Antibody mutations against a bacterial DUF2249 protein

A tyrosine lies on a strand of the target, a bacterial DUF2249 domain-containing protein, in a site that also takes in a helix of mixed hydrophobic and charged residues. The binder is an antibody Fv. All effects on binding are estimated from modeled structures, and neither has been checked by experiment.

Target sequence: MTTPSPSPSPSPSAPDIVNAYPFDARGIARRFRHSAIFGALDALQPGEAMRFVNDHDPLPLLDQLRQRFEDRLVIEYRQREVGAIVIDFIVVA

Starting design: VH: QVQLQQSGPRLVRPSQTLSLTCAISGDSITRQFRLWSWIRQSPSRGLEWLGRTLLVTSWINDYAVSVKSRITVNPDTSRNQFTLQLNSVTPEDTALYYCAREVTSGDKLVFGYWGQGTLVTVSS VL: QSALTQPASVSGSPGQSITISCTGTSSDVGGLDYVSWYQQHPDKAPKVLLYDVSKRISGVSSRFSGSKSGNTASLTISGLQAEDQADYHCSSLTIPTLWVFGGGTKLTVL

Predicted structure:
């Protein structure tokens, strides 16, 4: 688990992304979303990312992803505004 | 067990800044994806979520539209606490203020842990 | 004025069932499944009963149930007991990341 910074300061380095694959959860039935997201992430190799799109901030999912993937996954918001939440889930190990 | 202990003044004059502190025991402010919120309660408006801070990759704040121009919520990692600052208060900010942690037990996004409450009166 | 509309008060007799409504919009109650219900006794902080519309927190009696239809969520309390007398609050996540609460409902058990 990454140690958080004690104050707001610029964190270094987003990892390099070789390929980003779009994944729009808004088009997937809620019944299938969890399995689809986790299965797709399991298929990715280091340097690849899922570009996840949702209609709301998926905080319980992020907690579950951290538990499952620990530091093998970097989570980066790309958009966190009205209309869409866009998050890159970047596999780094 | 997670406990939240509030402190801060109970009387604030109009135009000044309301400042409250919430000390955390049984959990760490630096744990990722733990959402630390302030909520207030008044007879006229009921419960009103004001804002929160959380750690993802970096610290993120979310604020209710109604107070967004006046509010700051900050973590204090060295003291394992977080604070509320609400600027330019008026008597309409008189309320019982609670701090709360949002995530309870895994995947539940609810306010499961609450501080004891601090009644803040804004008056001359 | 609260973002979600609840009746100001409801009452019932022991053993009866009552329902408290919580009406929002398509941006909160209608569009998301993050409706929660809280019980608050006098001089106490709110305590969560239900989350995700209908799921009970561990230890909460099955007498408490939740549902929604359109933009309205409902809390139903069956088999009313004296200790159910309290204020009840609904909340919903609103798009994209904010919370809104109802104005609260005072339940009186007669």
């Amino acid at each position: 688990m990454t140690t958080p910074s004690p104050s707001p300061s610029p964190s270094p380095s987003a990892p390099d992304i070789v390929n980003a694959y779009p994944f729009d959860a808004r088009g997937i039935a809620r019944r299938f979303r969890h399995s689809a997201i986790f299965g797709a992430l399991d298929a990715l190799q280091p340097g690849e990312a899922m570009r996840f799109v949702n209609d709301h901030d998926p905080l319980p999912l992020l907690d579950q992803l951290r538990q499952r993937f620990e530091d093998r996954l970097v989570i980066e918001y790309r958009q966190r505004e009205v209309g869409a939440i866009v998050i890159d889930f970047i596999v780094v190990a | 067990q997670v406990q939240l202990q509030q402190s801060g003044p109970r009387l604030v004059r109009p135009s000044q800044t309301l400042s409250l502190t919430c000390a955390i025991s049984g959990d760490s402010i630096t744990r990722q994806f733990r959402l630390w919120s302030w909520i207030r309660q008044s007879p006229s408006r009921g419960l009103e979520w004001l804002g929160r801070t959380l750690l993802v990759t970096s610290w993120i704040n979310d604020y209710a539209v109604s107070v967004k121009s006046r509010i700051t919520v900050n973590p204090d990692t060295s003291r394992n606490q977080f604070t509320l600052q609400l600027n330019s208060v008026t008597p309409e900010d008189t309320a019982l203020y609670y701090c709360a942690r949002e995530v309870t037990s895994g995947d539940k996004l609810v306010f499961g842990y609450w501080g004891q409450g601090t009644l803040v009166t804004v008056s001359s | 004025q609260s973002a979600l509309t609840q009746p100001a008060s409801v009452s019932g007799s022991p053993g009866q069932s009552i329902t408290i409504s919580c009406t929002g919009t398509s941006s909160d109650v209608g569009g998301l499944d993050y409706v929660s219900w809280y019980q608050q006794h006098p001089d106490k902080a709110p305590k969560v009963l239900l989350y995700d519309v209908s799921k009970r927190i561990s230890g909460v009696s099955s007498r408490f149930s939740g549902s929604k239809s359109g933009n309205t969520a409902s809390l139903t309390i069956s088999g009313l007991q004296a200790e159910d007398q309290a204020d009840y609050h609904c909340s919903s996540l609103t798009i994209p990341t904010l919370w809104v609460f109802g104005g609260g409902t005072k339940l009186t058990v007669l």

Numbering is sequential along each chain, and antibody residues are marked heavy or light. At the start, heavy V56 and I60 rest against that tyrosine, target Y77. On the helix, heavy F33 meets target L62, D63 and R66, while heavy L35 and L109 cover target L59 and P60, respectively. Each design is compared with the baseline, the best design so far.

What happens when heavy G106E puts a glutamate into CDR-H3?

Result: The mutation is predicted to be harmful, and the baseline stands. The glycine has no consistent target contact, and with glutamate the complex cannot be modeled reliably. The loop may need glycine's small size or flexibility, but the contacts do not settle this.

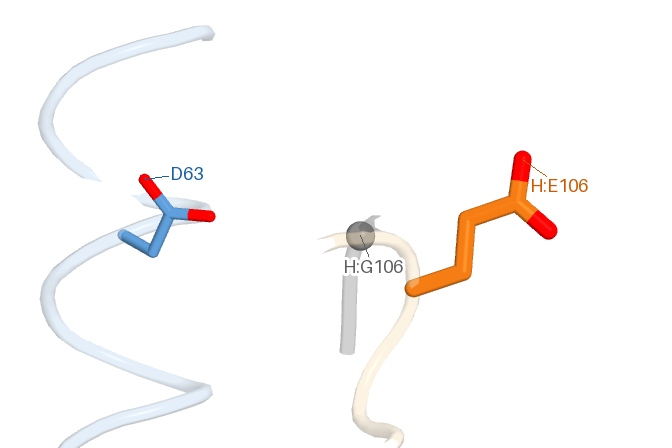
Heavy G106E is laid onto the earlier pose near target D63, with the old residue gray, the new one orange and the target's residues blue. These views use one predicted model apiece and draw its polar contacts as dashes; some don't hold up in repeat predictions, and the text doesn't count them.

Does it matter if heavy T30V swaps a hydroxyl for a methyl in CDR-H1?

Result: The swap is predicted to be harmless but brings no gain, so threonine stays. Neither side chain holds on to the target. A contact appears elsewhere, between heavy I60 and target R80, without evident benefit.

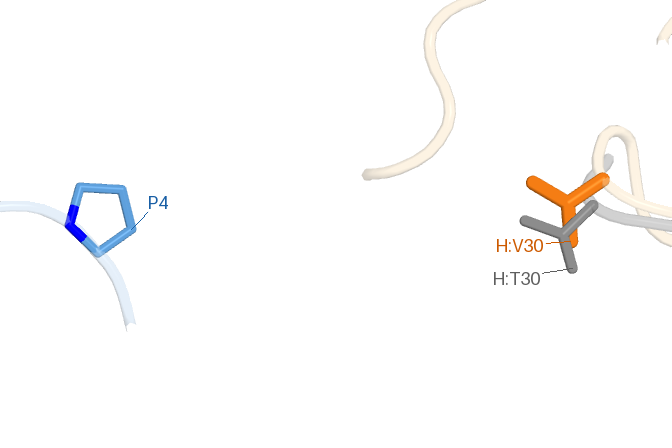
Heavy T30V is shown with target P4.

How does a longer side chain fare there, in heavy T30L?

Result: This too is predicted to be harmless, and the baseline is unchanged. Leucine finds no lasting partner despite its reach, which suggests that the position lies outside the working interface.

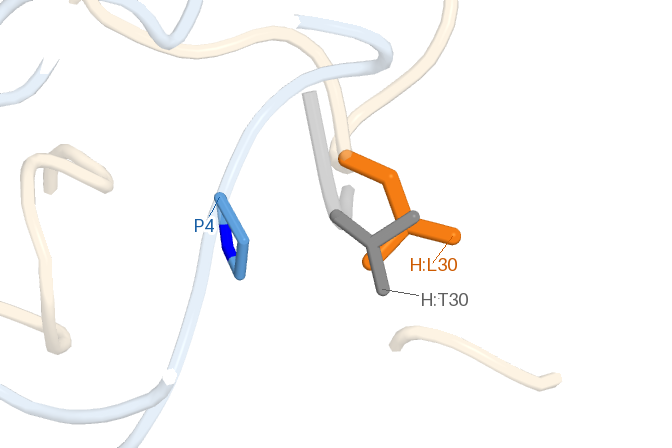
Heavy T30L is shown with target P4.

What follows when light P96A removes a proline ring from CDR-L3?

Result: The mutation is predicted to be helpful, and this design becomes the baseline. Proline lies against target V82 and shares a backbone hydrogen bond with target D57. Alanine only grazes V82, but the antibody shifts and light I95 settles against that valine. A smaller, less constrained residue may let the loop seat itself better.

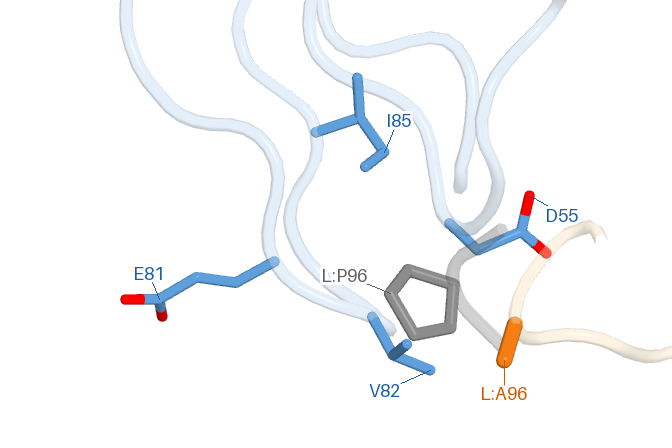
Light P96A is shown among target D55, E81, V82 and I85.

What does heavy D107H do by replacing an acid in CDR-H3?

Result: It is predicted to be harmless, with no advantage, so aspartate remains. Where aspartate hardly reaches target Q64, histidine lies against it and forms a hydrogen bond. The new bond may only repay the cost of taking polar groups out of water.

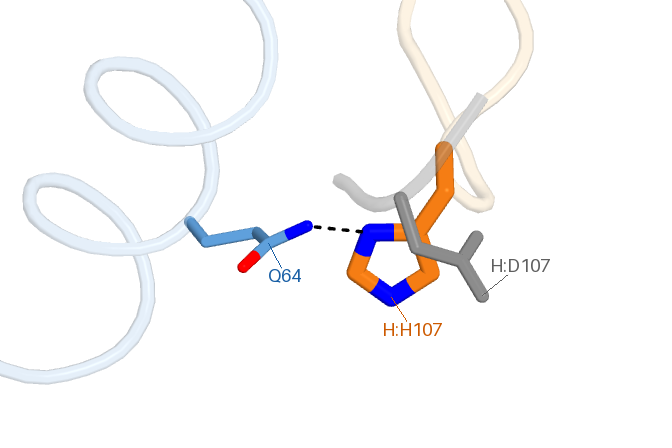
Heavy D107H is shown with target Q64.

How does the interface respond to heavy L109N, also in CDR-H3?

Result: The prediction is that this is very harmful, and leucine is retained. Leucine covers target P60, whereas the asparagine design has no dependable placement on the target. The two side chains are similar in size, so the likely problem is a polar amide where the proline ring favors a hydrocarbon partner.

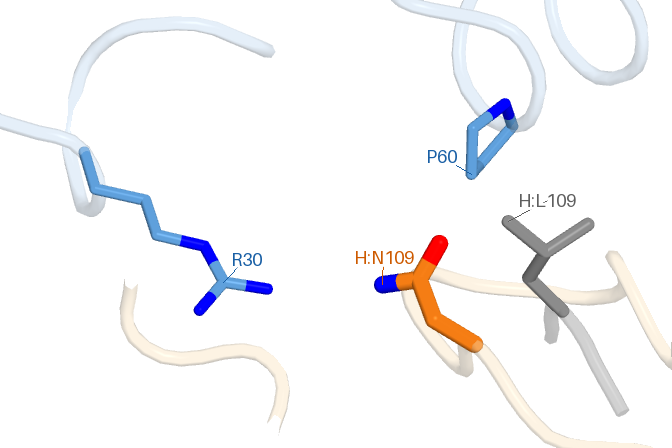
Heavy L109N is shown with target R30 and P60.

What if heavy F33R trades an aromatic ring in CDR-H1 for a positive charge?

Result: The trade is predicted to be severely harmful and is dropped. In the baseline, phenylalanine nestles among target L62, D63, R66 and I75, spanning helix and strand. With arginine, the arrangement of the complex becomes uncertain. Although it could in principle pair with target D63, its charge probably suits neither the hydrophobic residues nor target R66.

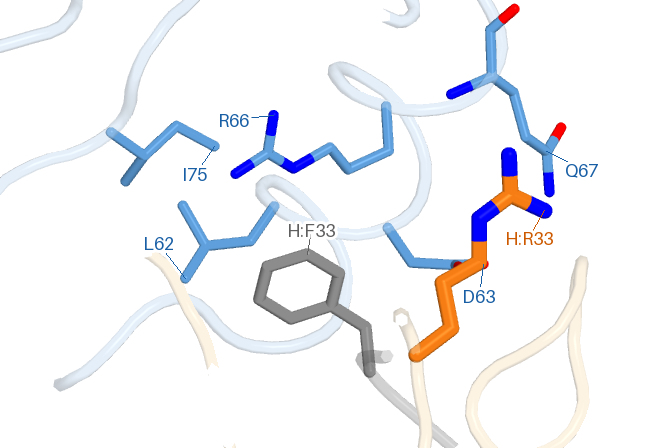
Heavy F33R is shown among target L62, D63, R66, Q67 and I75.

What comes of introducing a ring into CDR-H2 with heavy L54F?

Result: Predicted to be helpful, the mutation joins light P96A in the baseline. Leucine only brushes target L59, while phenylalanine makes full contact. The larger side chain appears to close a gap over this hydrophobic part of the helix.

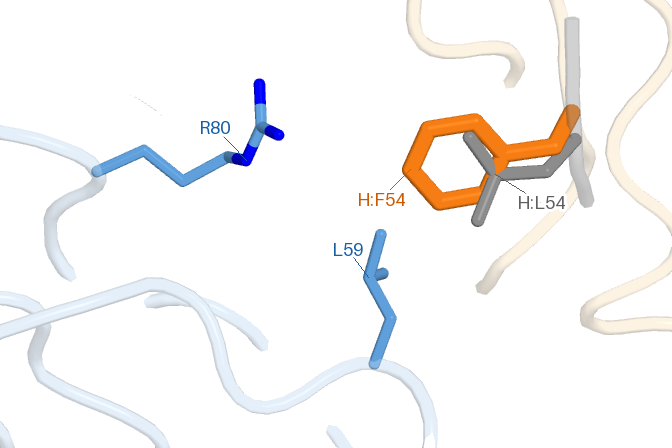
Heavy L54F is shown with target L59 and R80.

How does heavy F54I compare at the same position?

Result: Isoleucine is predicted to be harmful, so phenylalanine stays. Contact with target L59 dwindles to a slight touch, as it was with leucine. Together, the three residues suggest that hydrophobicity alone is insufficient here and that the ring's reach or shape matters.

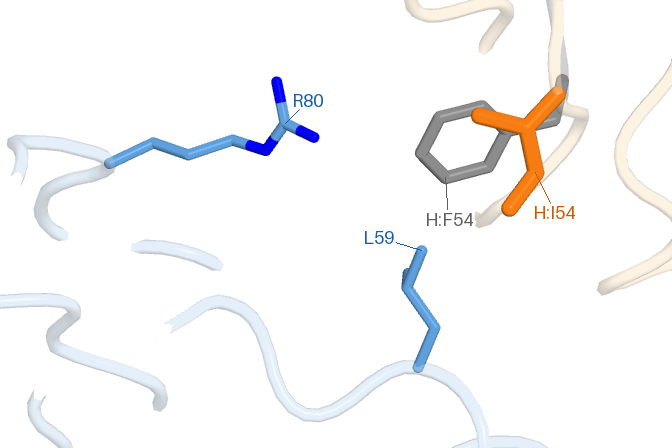
Heavy F54I is shown with target L59 and R80.

What is the effect of shortening another CDR-H2 side chain with heavy I60A?

Result: The effect is predicted to be harmful, and isoleucine is kept. It lies across target Y77 and R80, whereas alanine loses the tyrosine and scarcely meets the arginine. A methyl group seems too small to cover the aromatic ring and the arginine's hydrocarbon stem.

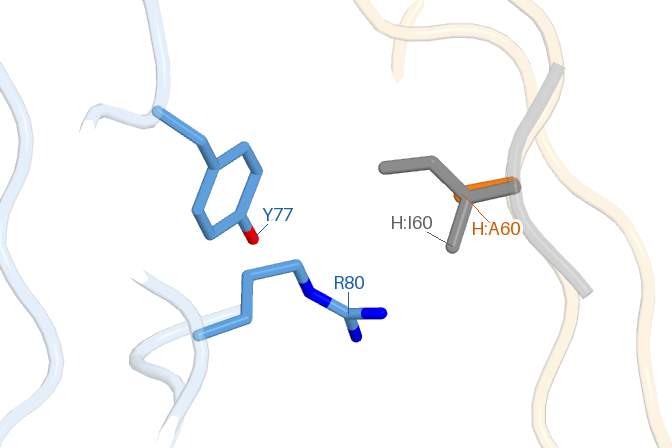
Heavy I60A is shown with target Y77 and R80.

What happens when heavy T104H exchanges one polar residue for another in CDR-H3?

Result: This mutation is predicted to be very harmful and is not carried forward. In the baseline, threonine fits against target D63 and hydrogen bonds to it. Histidine keeps no stable target contact, and light T97 also loses its hold on target L59. A new hydrogen bond from heavy D107 to target Q64 does not compensate. The short hydroxyl side chain probably meets the carboxylate in a way the bulkier ring cannot.

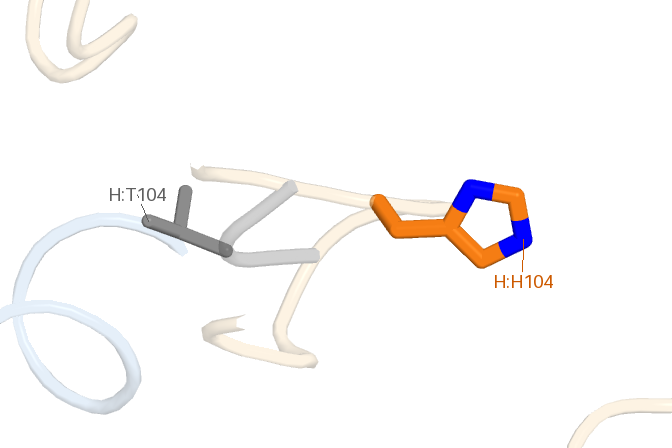
Heavy T104H is shown with the old binder laid onto the new pose.

How does CDR-L3 take a branched side chain, in light A96I?

Result: The change is predicted to be harmful, leaving alanine in place. Isoleucine makes fuller contact with target V82, but light I95 loses that same valine and light T97 loses target L59. The local gain seems to come at its neighbors' expense.

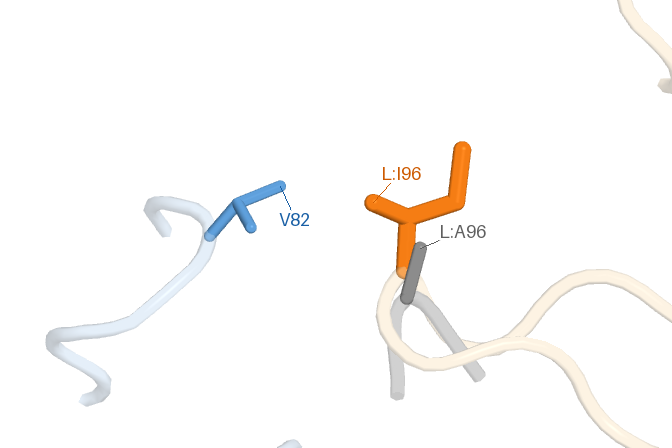
Light A96I is shown with target V82.

What does heavy T57I do by making CDR-H2 more hydrophobic?

Result: A harmful effect is predicted, and threonine remains. Threonine skims target I75 and E76, while isoleucine presses against target P12 and E76. The added contact does not explain the loss, though covering a charged glutamate with a nonpolar group could carry a cost.

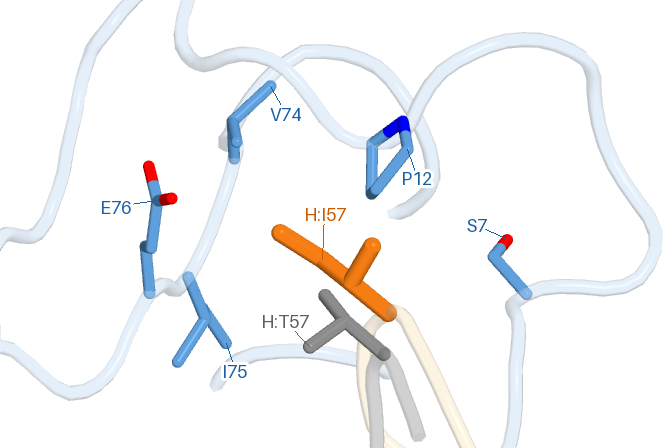
Heavy T57I is shown among target S7, P12, V74, I75 and E76.

What about a flexible, unbranched side chain in CDR-L3, with light A96M?

Result: Methionine is predicted to be harmful, so the baseline keeps alanine. It engages target V82 more fully, and again light T97 parts from target L59. Proline, isoleucine and methionine all lie against V82 and all trail alanine, suggesting that this position serves the loop best when small.

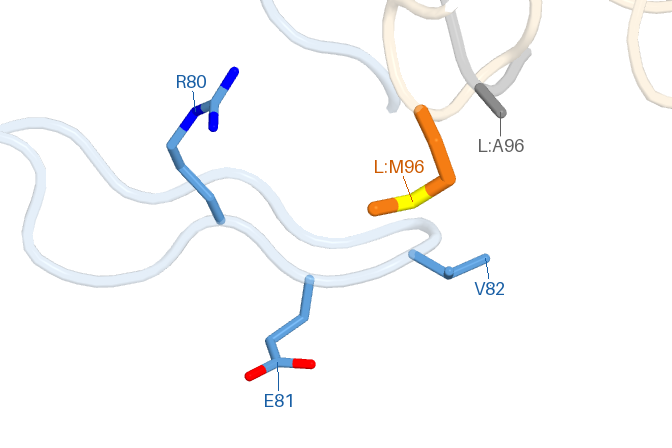
Light A96M is shown with target R80, E81 and V82.

What follows from trimming a valine in CDR-H2 with heavy V56A?

Result: The mutation is predicted to be very helpful and enters the baseline. Alanine rests against target Y77 as valine does, while heavy F33 loses its contact with target R66. These contacts do not account for so large a gain. One possibility is that valine crowds the tyrosine and a lone methyl fits with less strain.

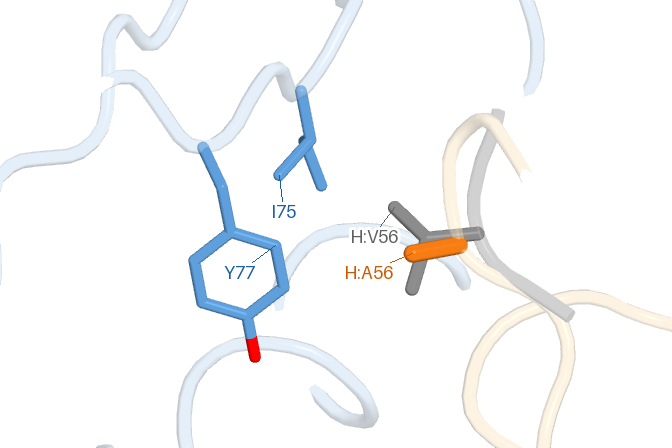
Heavy V56A is shown with target I75 and Y77.

Does it matter if light D33F replaces an acid in CDR-L1 with a ring?

Result: The replacement is predicted to be harmless but no better, so aspartate stays. Its salt bridge to target R30 disappears, and phenylalanine finds no regular partner. In the baseline, heavy D107 and light D52 also pair with that arginine, which may make one bridge dispensable.

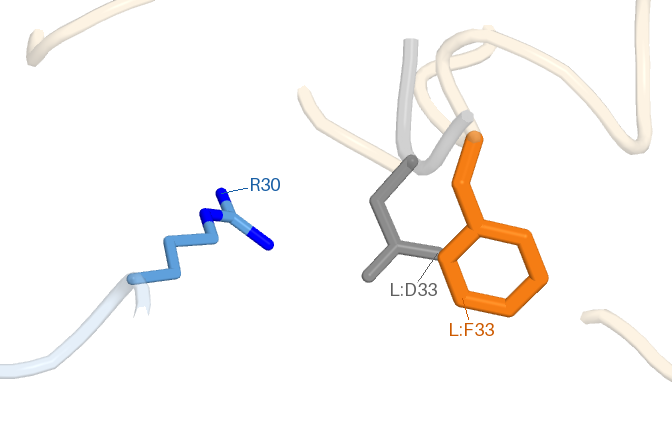
Light D33F is shown with target R30.

The best design overall is light P96A + heavy L54F + heavy V56A, which is predicted to bind far better than the start and has a confidently modeled interface.

Final design: VH: QVQLQQSGPRLVRPSQTLSLTCAISGDSITRQFRLWSWIRQSPSRGLEWLGRTFLATSWINDYAVSVKSRITVNPDTSRNQFTLQLNSVTPEDTALYYCAREVTSGDKLVFGYWGQGTLVTVSS VL: QSALTQPASVSGSPGQSITISCTGTSSDVGGLDYVSWYQQHPDKAPKVLLYDVSKRISGVSSRFSGSKSGNTASLTISGLQAEDQADYHCSSLTIATLWVFGGGTKLTVL

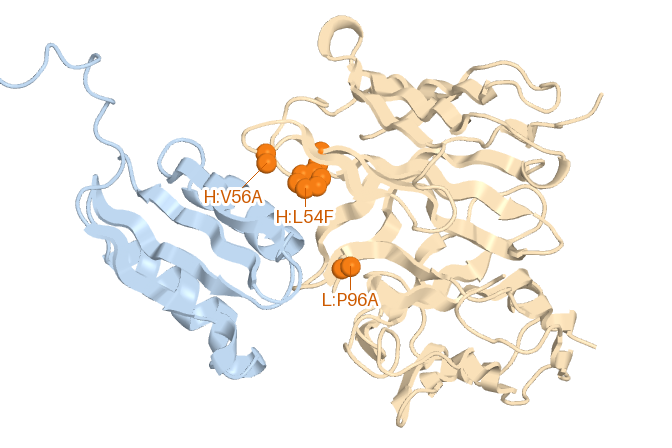
The whole final complex is shown with the target pale blue, the binder pale orange and the side chains that differ from the start as orange spheres.

Against this target, the predictions favor hydrophobic cover for the helix: an aromatic ring at heavy 33 against target L62 and I75, another at heavy 54 against target L59, and leucine at heavy 109 over target L59 and P60. Heavy L35 and light T97 complete the packing around that target leucine. For the helix's polar residues, they favor threonine at heavy 104, hydrogen bonded to target D63, and glycine at heavy 106, whose backbone bonds to target Q64 in the final model.

Along the strand and the loop beyond it, the preferred size depends on position. Heavy 60 does better with isoleucine's bulk across target Y77 and R80, while alanine is favored at heavy 56 beside target Y77 and at light 96 beside target V82. Antibody acids pair with target R30 and R80, although the bridge from light D33 appears expendable.

The predictions argue against charge at heavy 33, a polar amide at heavy 109, smaller side chains at heavy 54 or 60, and added bulk at heavy 56, 57, 104 or 106 or at light 96. An extra contact is not enough to improve predicted binding, particularly when neighboring residues lose theirs.